A nanobody against NapD, mutation by mutation

The surface of the chaperone NapD that this nanobody covers is a set of beta strands and their neighbouring loops. The target, a protein from Pseudomonadota, offers a mix of hydrophobic and charged side chains there.

The target sequence: MTAHPPRDELHIASLVVQHRADAGPALEALAAELPGLEIAMGDATRSVLLQESPGTRELMDSVDRLRELPGVLNVNLVYHHAEPRQDLEQPLQPETGAGT

The starting nanobody: EVQLLESGGGEVQPGGSLRLSCAASGFTFRVISMSWYRQAPGKQREWVSTIGFKGTTLYAESVKGRFTISRDNAKNTLYLQMSSLRAEDTAVYYCAKKYLYMDPETGGVVVEDYWGQGTLVTVKP

Co-folded model of the target and the binder:
């Protein structure tokens, strides 16, 4: 298997998790186990989690792990942003309206 | 109200070091990606570095190995440690954030960009 250069990317994702009221401890345990996962907000049956990762593989692993937890009913990826270094290095363009 | 206040700029000799700080308030700092940008006189603002909310770091090629971005979530503060400074590093340095707001009912995301006032770094000839 040929090694690729390390990717120089930042991926931020938001996950909306619908779950039973008793799934909170399982969600917290998984967020403590997975290094890029953070519980940002939620209520008794709906939680919003944030995932930071260097790539999509880690994101999809987190989604798969969440879907397998007892008491989790649904996991929706509702936001995904990737910032590769090349896009960040592009010069800013003059604005004629709302942001670019 | 969101506020970003940069500090730590000043004059330094070539090869010197400076540490910039950006004090943040008015949002939940620990879940926000933060960036540094700089603008030299007569040039476009250029990206310097980004740190994710879990600590993933990215650097412009021109500063890689010389600058280190970091954050202290307990103090709501973003840092840029600059070493081996060169005349080309002279610029006003700005911290910036992308703010994520999640609507719990729809899962919608609002992204807002905020910039500080900047702090001047001058590397003497």
């Amino acid at each position: 298997m040929t090694a690729h250069p390390p990717r120089d990317e930042l991926h931020i994702a938001s996950l909306v998790v619908q779950h039973r009221a008793d799934a909170g401890p399982a969600l917290e345990a998984l967020a403590a186990e997975l290094p890029g996962l953070e519980i940002a907000m939620g209520d008794a049956t709906r939680s919003v989690l944030l995932q930071e990762s260097p790539g999509t593989r880690e994101l999809m692993d987190s989604v798969d792990r969440l879907r397998e937890l007892p008491g989790v009913l649904n996991v929706n990826l509702v936001y995904h942003h990737a910032e590769p270094r090349q896009d960040l290095e592009q010069p800013l363009q003059p604005e004629t309206g709302a942001g670019t | 109200e969101v506020q970003l206040l940069e500090s730590g700029g000043g004059e330094v000799q070539p090869g010197g070091s400076l540490r910039l700080s950006c004090a943040a308030s008015g949002f939940t700092f620990r879940v926000i990606s933060m960036s540094w940008y700089r603008q030299a006189p007569g040039k476009q603002r250029e990206w310097v570095s980004t740190i994710g909310f879990k600590g993933t770091t990215l650097y412009a090629e021109s500063v890689k190995g010389r600058f280190t971005i970091s954050r202290d979530n307990a103090k709501n503060t973003l840092y840029l440690q600059m070493s081996s400074l060169r005349a080309e590093d002279t610029a006003v340095y700005y911290c910036a954030k992308k703010y994520l707001y999640m609507d719990p009912e729809t899962g919608g995301v609002v992204v807002e960009d905020y910039w500080g006032q900047g702090t001047l770094v001058t590397v003497k000839p």

All structures and binding effects here are predicted by computer, with nothing measured in a lab. Numbering runs sequentially along each chain and follows no antibody scheme. Each trial mutates the parent sequence, meaning the best design so far, in or beside its binding loops, CDR1, CDR2 and CDR3.

Trial 1 is K54Y+K98Y, replacing lysines in CDR2 and CDR3 of a binder that has no reliable position on NapD. Does predicted binding go down?

Result: Yes, it goes down. The variant cannot be placed reliably either, so no contacts explain the drop.

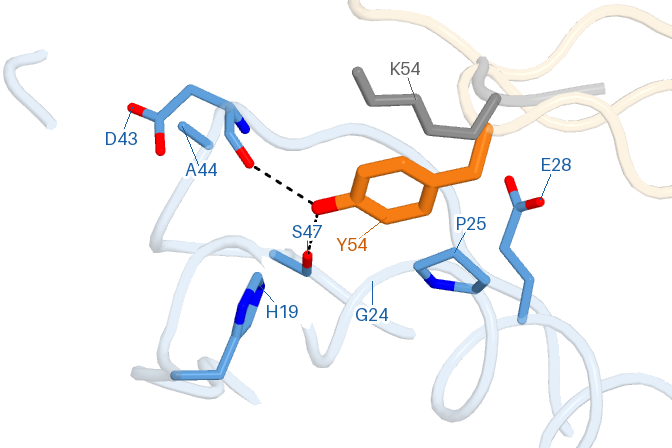
K54Y near NapD's Pro25, Glu28 and Asp43, with the old binder laid onto the new pose, the old side chain gray, the new one orange and target residues blue. Each close-up shows one of several predicted models, with close polar atoms joined by dashes; the discussion ignores those that don't recur across predictions.

Trial 2 changes Ser33 in CDR1 and Lys54 in CDR2 of the same unplaced binder. With S33L+K54A, would the modelled complex be more or less stable?

Result: Far more stable, and this becomes the parent sequence. A clear pose appears, with Leu33 against NapD's Leu10, Ile12 and Glu83, and the Ala54 backbone hydrogen bonding to NapD's Glu52. Leucine plausibly supplies a hydrophobic anchor while alanine eases crowding, though their effects cannot be separated.

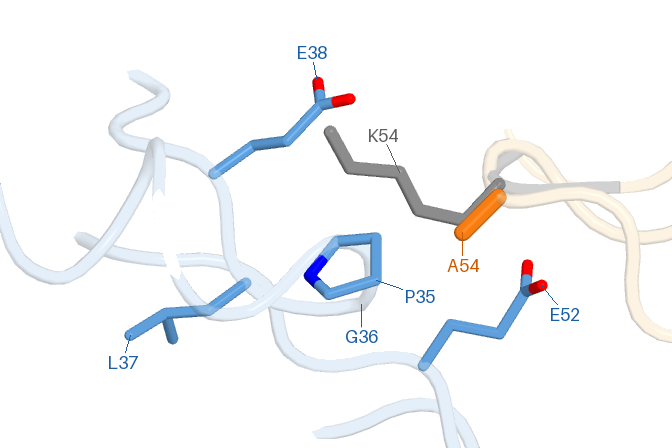
K54A beside NapD's Gly36, Glu38 and Glu52.

Trial 3 replaces that Leu33 along with Lys98, which forms a salt bridge to NapD's Glu83. What is the predicted outcome of L33Y+K98L?

Result: Greatly impaired binding. The binder no longer settles into a dependable pose. Tyrosine may be too large for the leucine's place, or the lost bridge may matter.

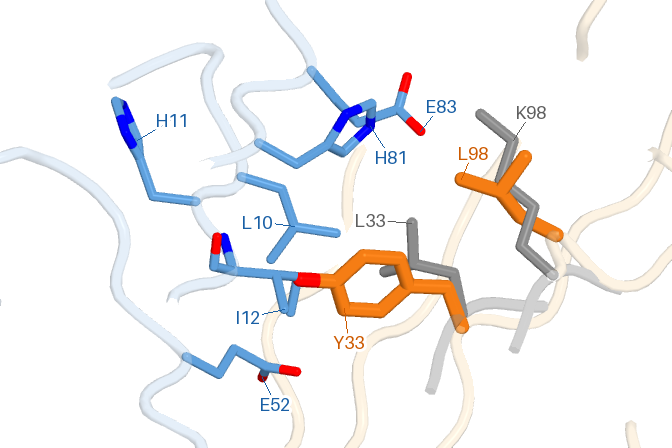
L33Y+K98L, laid onto the earlier pose, with NapD's Leu10, Ile12, His81 and Glu83.

Trial 4 alters Phe53, which lies against NapD's Ile12, Glu38 and Leu50 through Glu52, and Leu100, which grazes that Leu50. True or false: F53M+L100Y is predicted to cost binding?

Result: True, much is lost, and the pose becomes uncertain. Removing a well-surrounded aromatic ring is a likely cause, though Tyr100 may contribute.

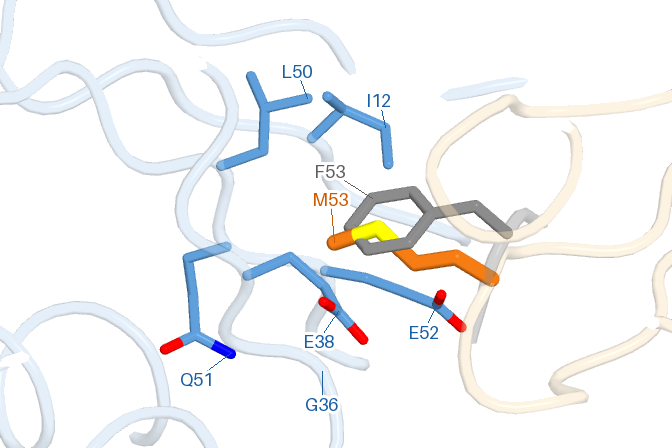
F53M among NapD's Ile12, Glu38, Leu50 and Glu52.

Trial 5 changes Thr56, which touches NapD's Leu10 and hydrogen bonds to its Glu52 through both backbone and side chain. After T56W, does predicted binding fall?

Result: No, it stays about level, and the parent sequence keeps threonine. Trp56 retains the backbone bond and reaches NapD's Arg7 and Pro54. That added surface may offset losing the side-chain bond and a salt bridge from binder Lys64 to target Asp8.

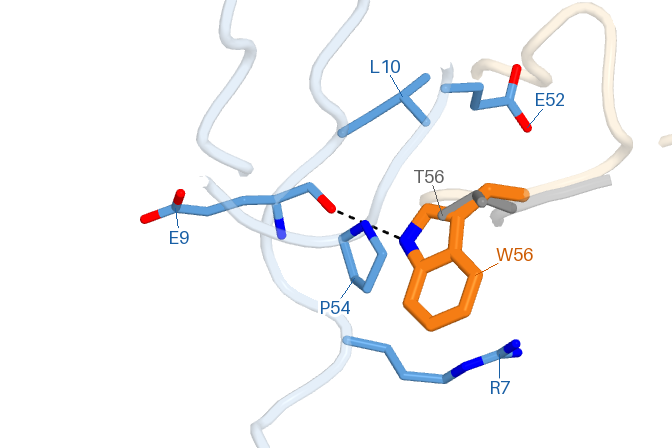
T56W with NapD's Arg7, Leu10, Glu52 and Pro54.

Trial 6 returns to Lys98, the salt-bridge partner of NapD's Glu83. With K98L alone, would the modelled complex be more or less stable?

Result: More stable, and K98L is carried forward. Leu98 rests on NapD's Tyr79 and His81, and the pose shifts so that binder Ser35 and Tyr37 hydrogen bond to Glu83. The acid thus finds new partners while the rings gain a hydrophobic neighbour, apparently a good trade. This also points to L33Y as the trouble in trial 3.

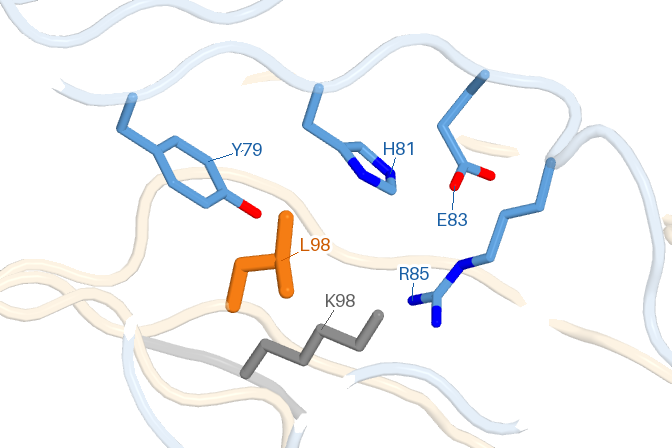
K98L with NapD's Tyr79, His81 and Glu83.

Trial 7 involves the binder's Gly52, just within reach of NapD's Leu10 and Glu52, and Val111, which sits on NapD's Tyr79. How does G52L+V111A fare in the prediction?

Result: Binding is severely impaired. Leu52 presses against both neighbours, but Ala111 leaves Tyr79, and the shifted binder loses its hydrogen bonds to Glu83. Crowding at one site and a gap at the other could each be responsible.

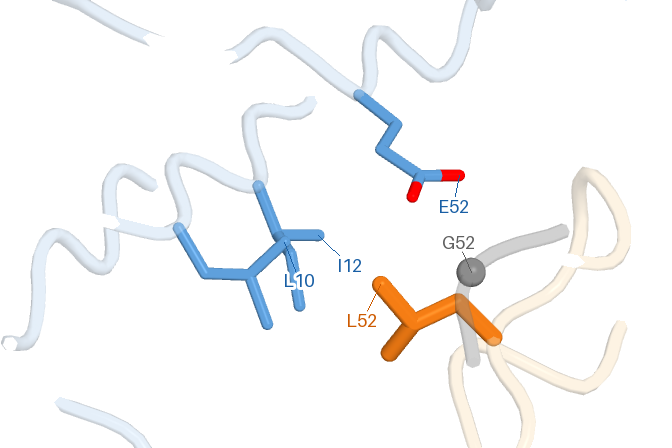
G52L beside NapD's Leu10, Ile12 and Glu52.

Trial 8 changes Leu100, now against NapD's Met41 and Val48, and Glu105, which has no lasting contact. True or false: L100V+E105D would cost predicted binding?

Result: True, some is lost. Asp105 gains a backbone hydrogen bond to NapD's Arg46, but Val100 loses its hold, and binder Tyr37 lets go of target Glu83 and Arg85. Valine may simply be too short.

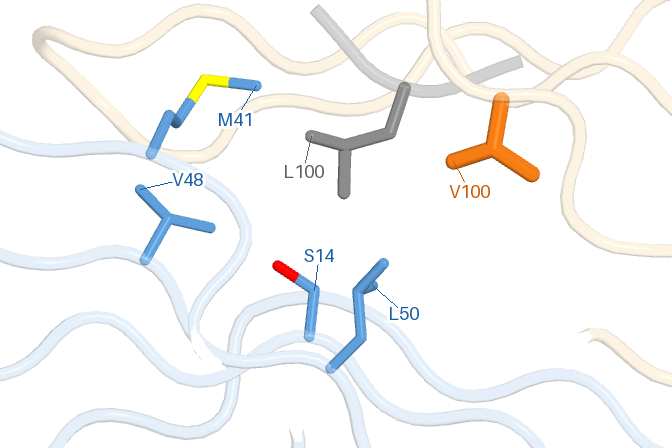
L100V with NapD's Met41, Val48 and Leu50.

Trial 9 shortens Ile32, which contacts NapD's Ile12 and Leu50, and Val109, which contacts its Val48 and Val78. After I32V+V109A, does computed binding go down?

Result: Yes, sharply. The pose moves, Val32 makes no consistent contact, and Ala109 lands on NapD's Tyr79. The smaller side chains probably leave these hydrophobic patches poorly covered.

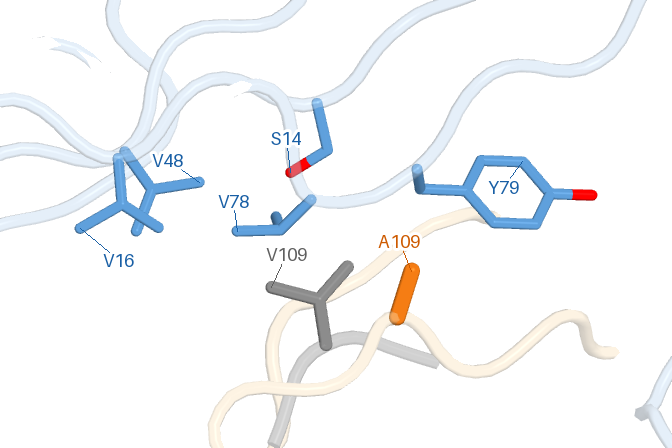
V109A with NapD's Val48, Val78 and Tyr79.

Trial 10 replaces Ala54, backbone-bonded to NapD's Glu52, and Val110, which has no regular partner. Would A54Y+V110N make the modelled complex more or less stable?

Result: Much less stable. Tyr54 trades Glu52 for NapD's Pro35, Gly36 and Glu38, and binder Ile32 loses its packing. The large ring seems to lever the binder out of position.

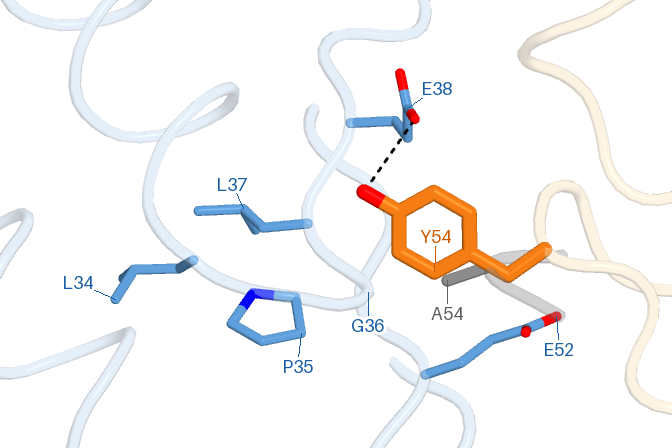
A54Y with NapD's Pro35, Gly36, Glu38 and Glu52.

Trial 11 revisits Ile32, seated on NapD's Ile12 and Leu50. What is the predicted effect of I32Y?

Result: Greatly impaired binding, with no trustworthy pose. Together with the valine in trial 9, this suggests a site that suits isoleucine's size and shape.

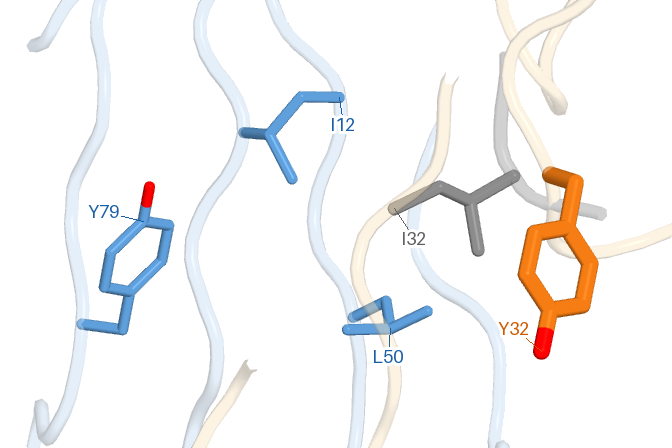
I32Y with NapD's Ile12, Leu50 and Tyr79.

Trial 12 alters Gly108, which has no stable contact, and Asp113, salt-bridged to NapD's Arg85. True or false: G108A+D113E is expected to cost binding?

Result: False; it gains binding, and both mutations join the parent sequence. Glu113 keeps the bridge and Ala108 stays unengaged. Binder Leu100 picks up target Leu50, while binder Ser35 loses its bond to Glu83. A longer acid or a stiffer loop might help, but the contacts give no clear explanation.

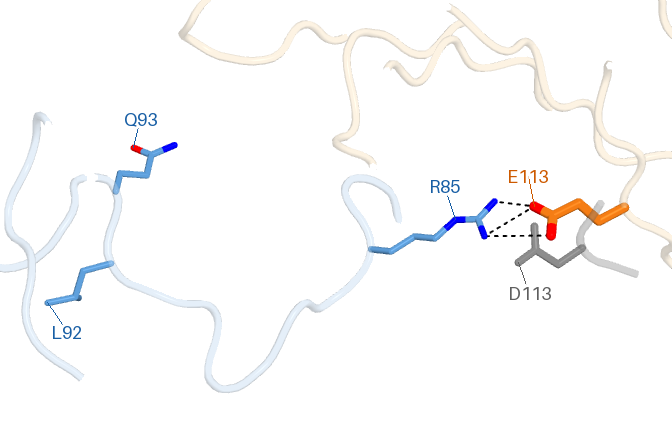
D113E with NapD's Arg85, Leu92 and Gln93.

Trial 13 returns to Ala54, which touches NapD's Glu52 and bonds to it through the backbone. After A54R, does predicted binding drop?

Result: Yes, steeply. Arg54 keeps the same contacts, so they do not explain the loss, and it forms no salt bridge despite the nearby acids. Since designs with lysine or tyrosine here also fare poorly, small size appears to matter.

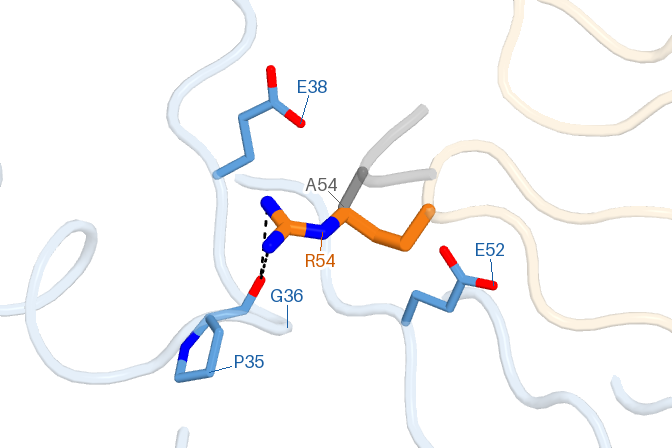
A54R with NapD's Gly36, Glu38 and Glu52.

Trial 14 changes Leu58, lying along NapD's Asp8, Glu9 and Leu10, and Tyr101, which brushes its Met41. With L58R+Y101F, would the computed complex be more or less stable?

Result: Far less stable. Arg58 hydrogen bonds to the Asp8 backbone, but the binder shifts and its Tyr37 loses both target Glu83 and Arg85. The local gain probably cannot repay that disruption.

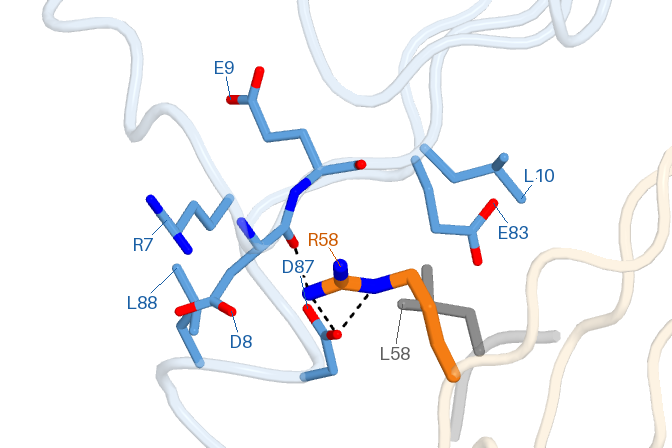
L58R with NapD's Asp8, Glu9, Leu10 and Glu83.

Trial 15 enlarges Ser35, now only skimming NapD's Glu83, and Val111, on its Tyr79. What outcome is predicted for S35Y+V111M?

Result: Impaired binding. Tyr35 hydrogen bonds to NapD's His81 and Glu83, and Met111 stays on Tyr79. However, the binder's Tyr37 loses its bonds and its Leu98 leaves His81, suggesting that the added bulk displaces useful contacts.

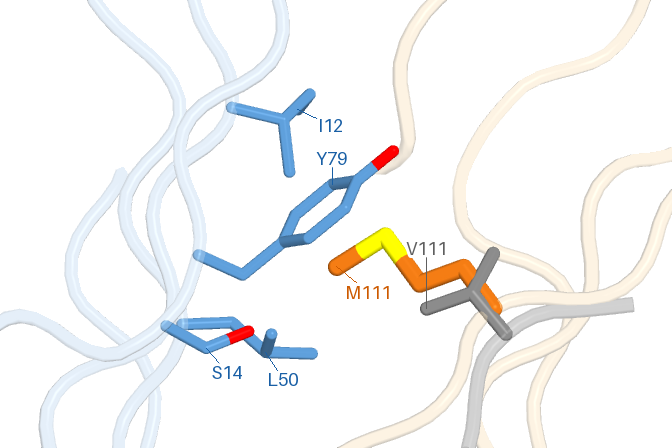
V111M near NapD's Ile12, Leu50 and Tyr79, with the old binder laid onto the new pose.

Trial 16 replaces Met102, against NapD's Met41 and Arg46, and again Val111, on its Tyr79. True or false: M102Y+V111Y would cost modelled binding?

Result: True, a great deal. Tyr102 hydrogen bonds to NapD's Arg46 and Tyr111 to its Ser14, yet the pose changes, pulling binder Ile32 off Ile12 and binder Leu98 off His81. The rings may need more room than the original fit allows.

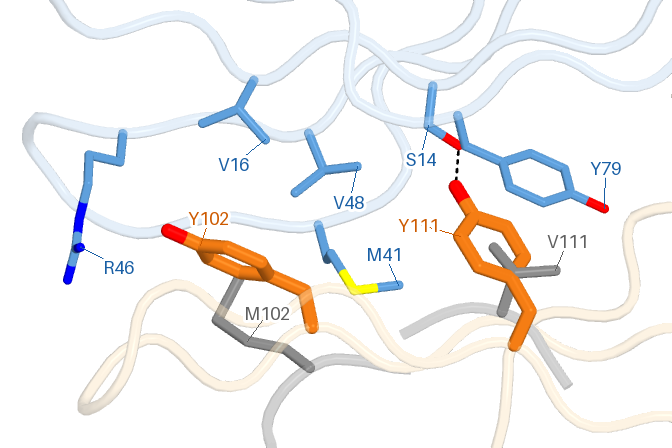
M102Y+V111Y with NapD's Ser14, Met41, Arg46 and Tyr79.

Trial 17 changes the same Met102 together with Met34, which has no persistent target contact. After M34E+M102L, does predicted binding go down?

Result: No, it goes up, giving a new parent sequence. Leu102 touches only NapD's Met41, and Glu34 gains no partner, so the contacts leave the improvement unexplained. Position 34 usually faces a nanobody's core, where a charge could hinder real folding.

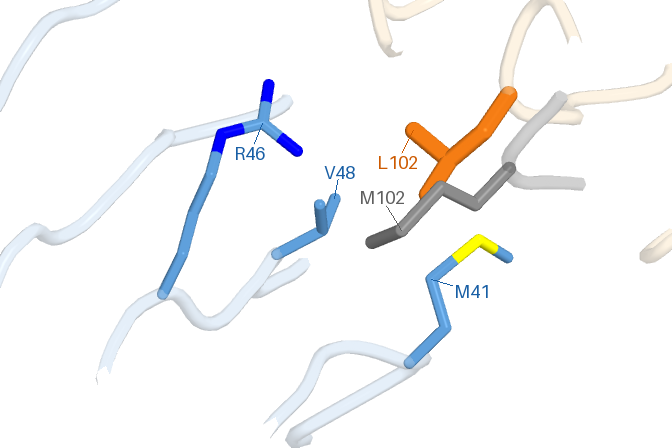
M102L with NapD's Met41, Arg46 and Val48.

Trial 18 alters the binder's Thr50, touching NapD's Glu83, and Leu102, on NapD's Met41. Would T50R+L102W leave the modelled complex more or less stable?

Result: Less stable. Arg50 forms a salt bridge with Glu83, and Trp102 spreads over NapD's Met41 through Asp43, Arg46 and Val48. The accompanying shift separates binder Leu33 from Glu83 and binder Tyr37 from Arg85, which may outweigh those gains.

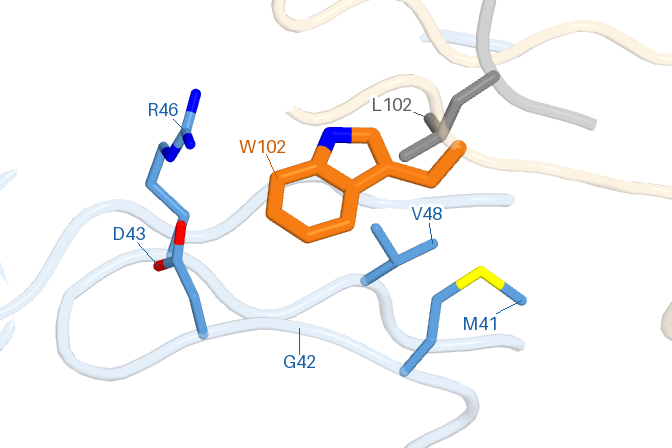
L102W with NapD's Met41, Asp43, Arg46 and Val48.

Trial 19 changes Leu100, which rests on NapD's Met41. What does L100R do to predicted binding?

Result: It impairs it. Arg100 makes only glancing contacts around NapD's Met41, Val48 and Leu50, and binder Arg30 comes away from Leu50. A charged side chain probably suits this greasy patch poorly.

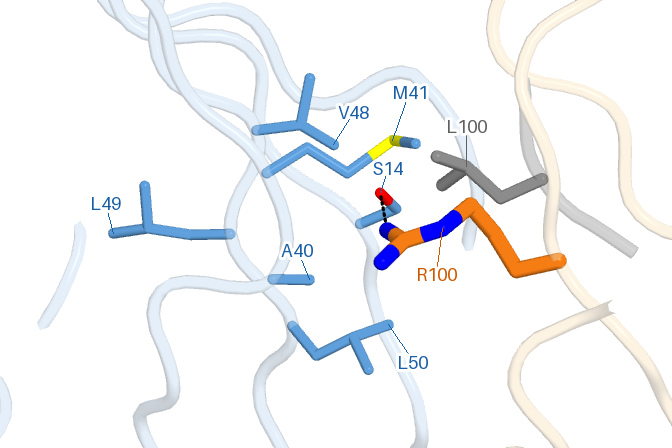
L100R with NapD's Met41, Val48 and Leu50.

The best design comes from trial 17. It carries S33L+M34E+K54A+K98L+M102L+G108A+D113E and is predicted to bind far better than the start, with a confidently modelled interface.

Its sequence: EVQLLESGGGEVQPGGSLRLSCAASGFTFRVILESWYRQAPGKQREWVSTIGFAGTTLYAESVKGRFTISRDNAKNTLYLQMSSLRAEDTAVYYCAKLYLYLDPETGAVVVEEYWGQGTLVTVKP

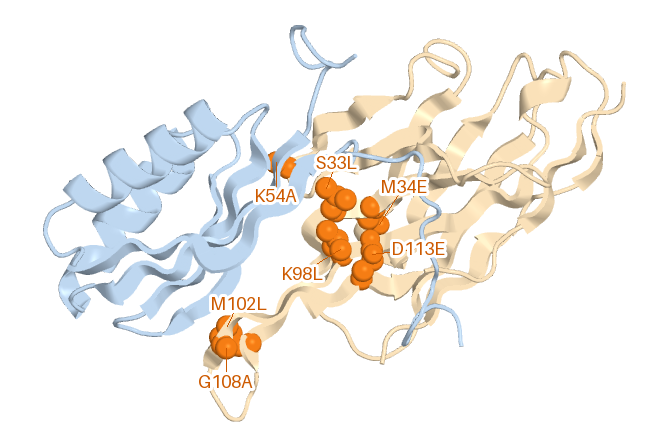
The whole final complex, with NapD pale blue, the binder pale orange and side chains that differ from the start as orange spheres.

The predictions favor a binder that covers NapD's strands with closely fitting hydrophobic side chains. The binder's Ile32, Leu33 and aromatic Phe53 gather around target Ile12. In CDR3, medium-sized aliphatic residues do best: Leu98 on target His81, Leu100 and Leu102 on Met41, Val109 on Val48 and Val78, and Val111 on Tyr79.

Around that patch, the favored design has a small residue at 54, whose backbone joins Thr56 in bonding to target Glu52, and Leu58 along target Asp8 to Leu10. Binder Arg30 pairs with Glu38, an acid at 113 pairs with Arg85, and framework Tyr37 hydrogen bonds to target Glu83 and Arg85.

The predictions argue against tyrosine at binder positions 32 and 33, bulk at 54, and positive charge at 98 or 100. Paired mutations suggest, less firmly, avoiding smaller side chains at 32, 100, 109 and 111, and large rings at 102 and 111. A new hydrogen bond or salt bridge seldom helps predicted binding when it comes at the price of the existing fit.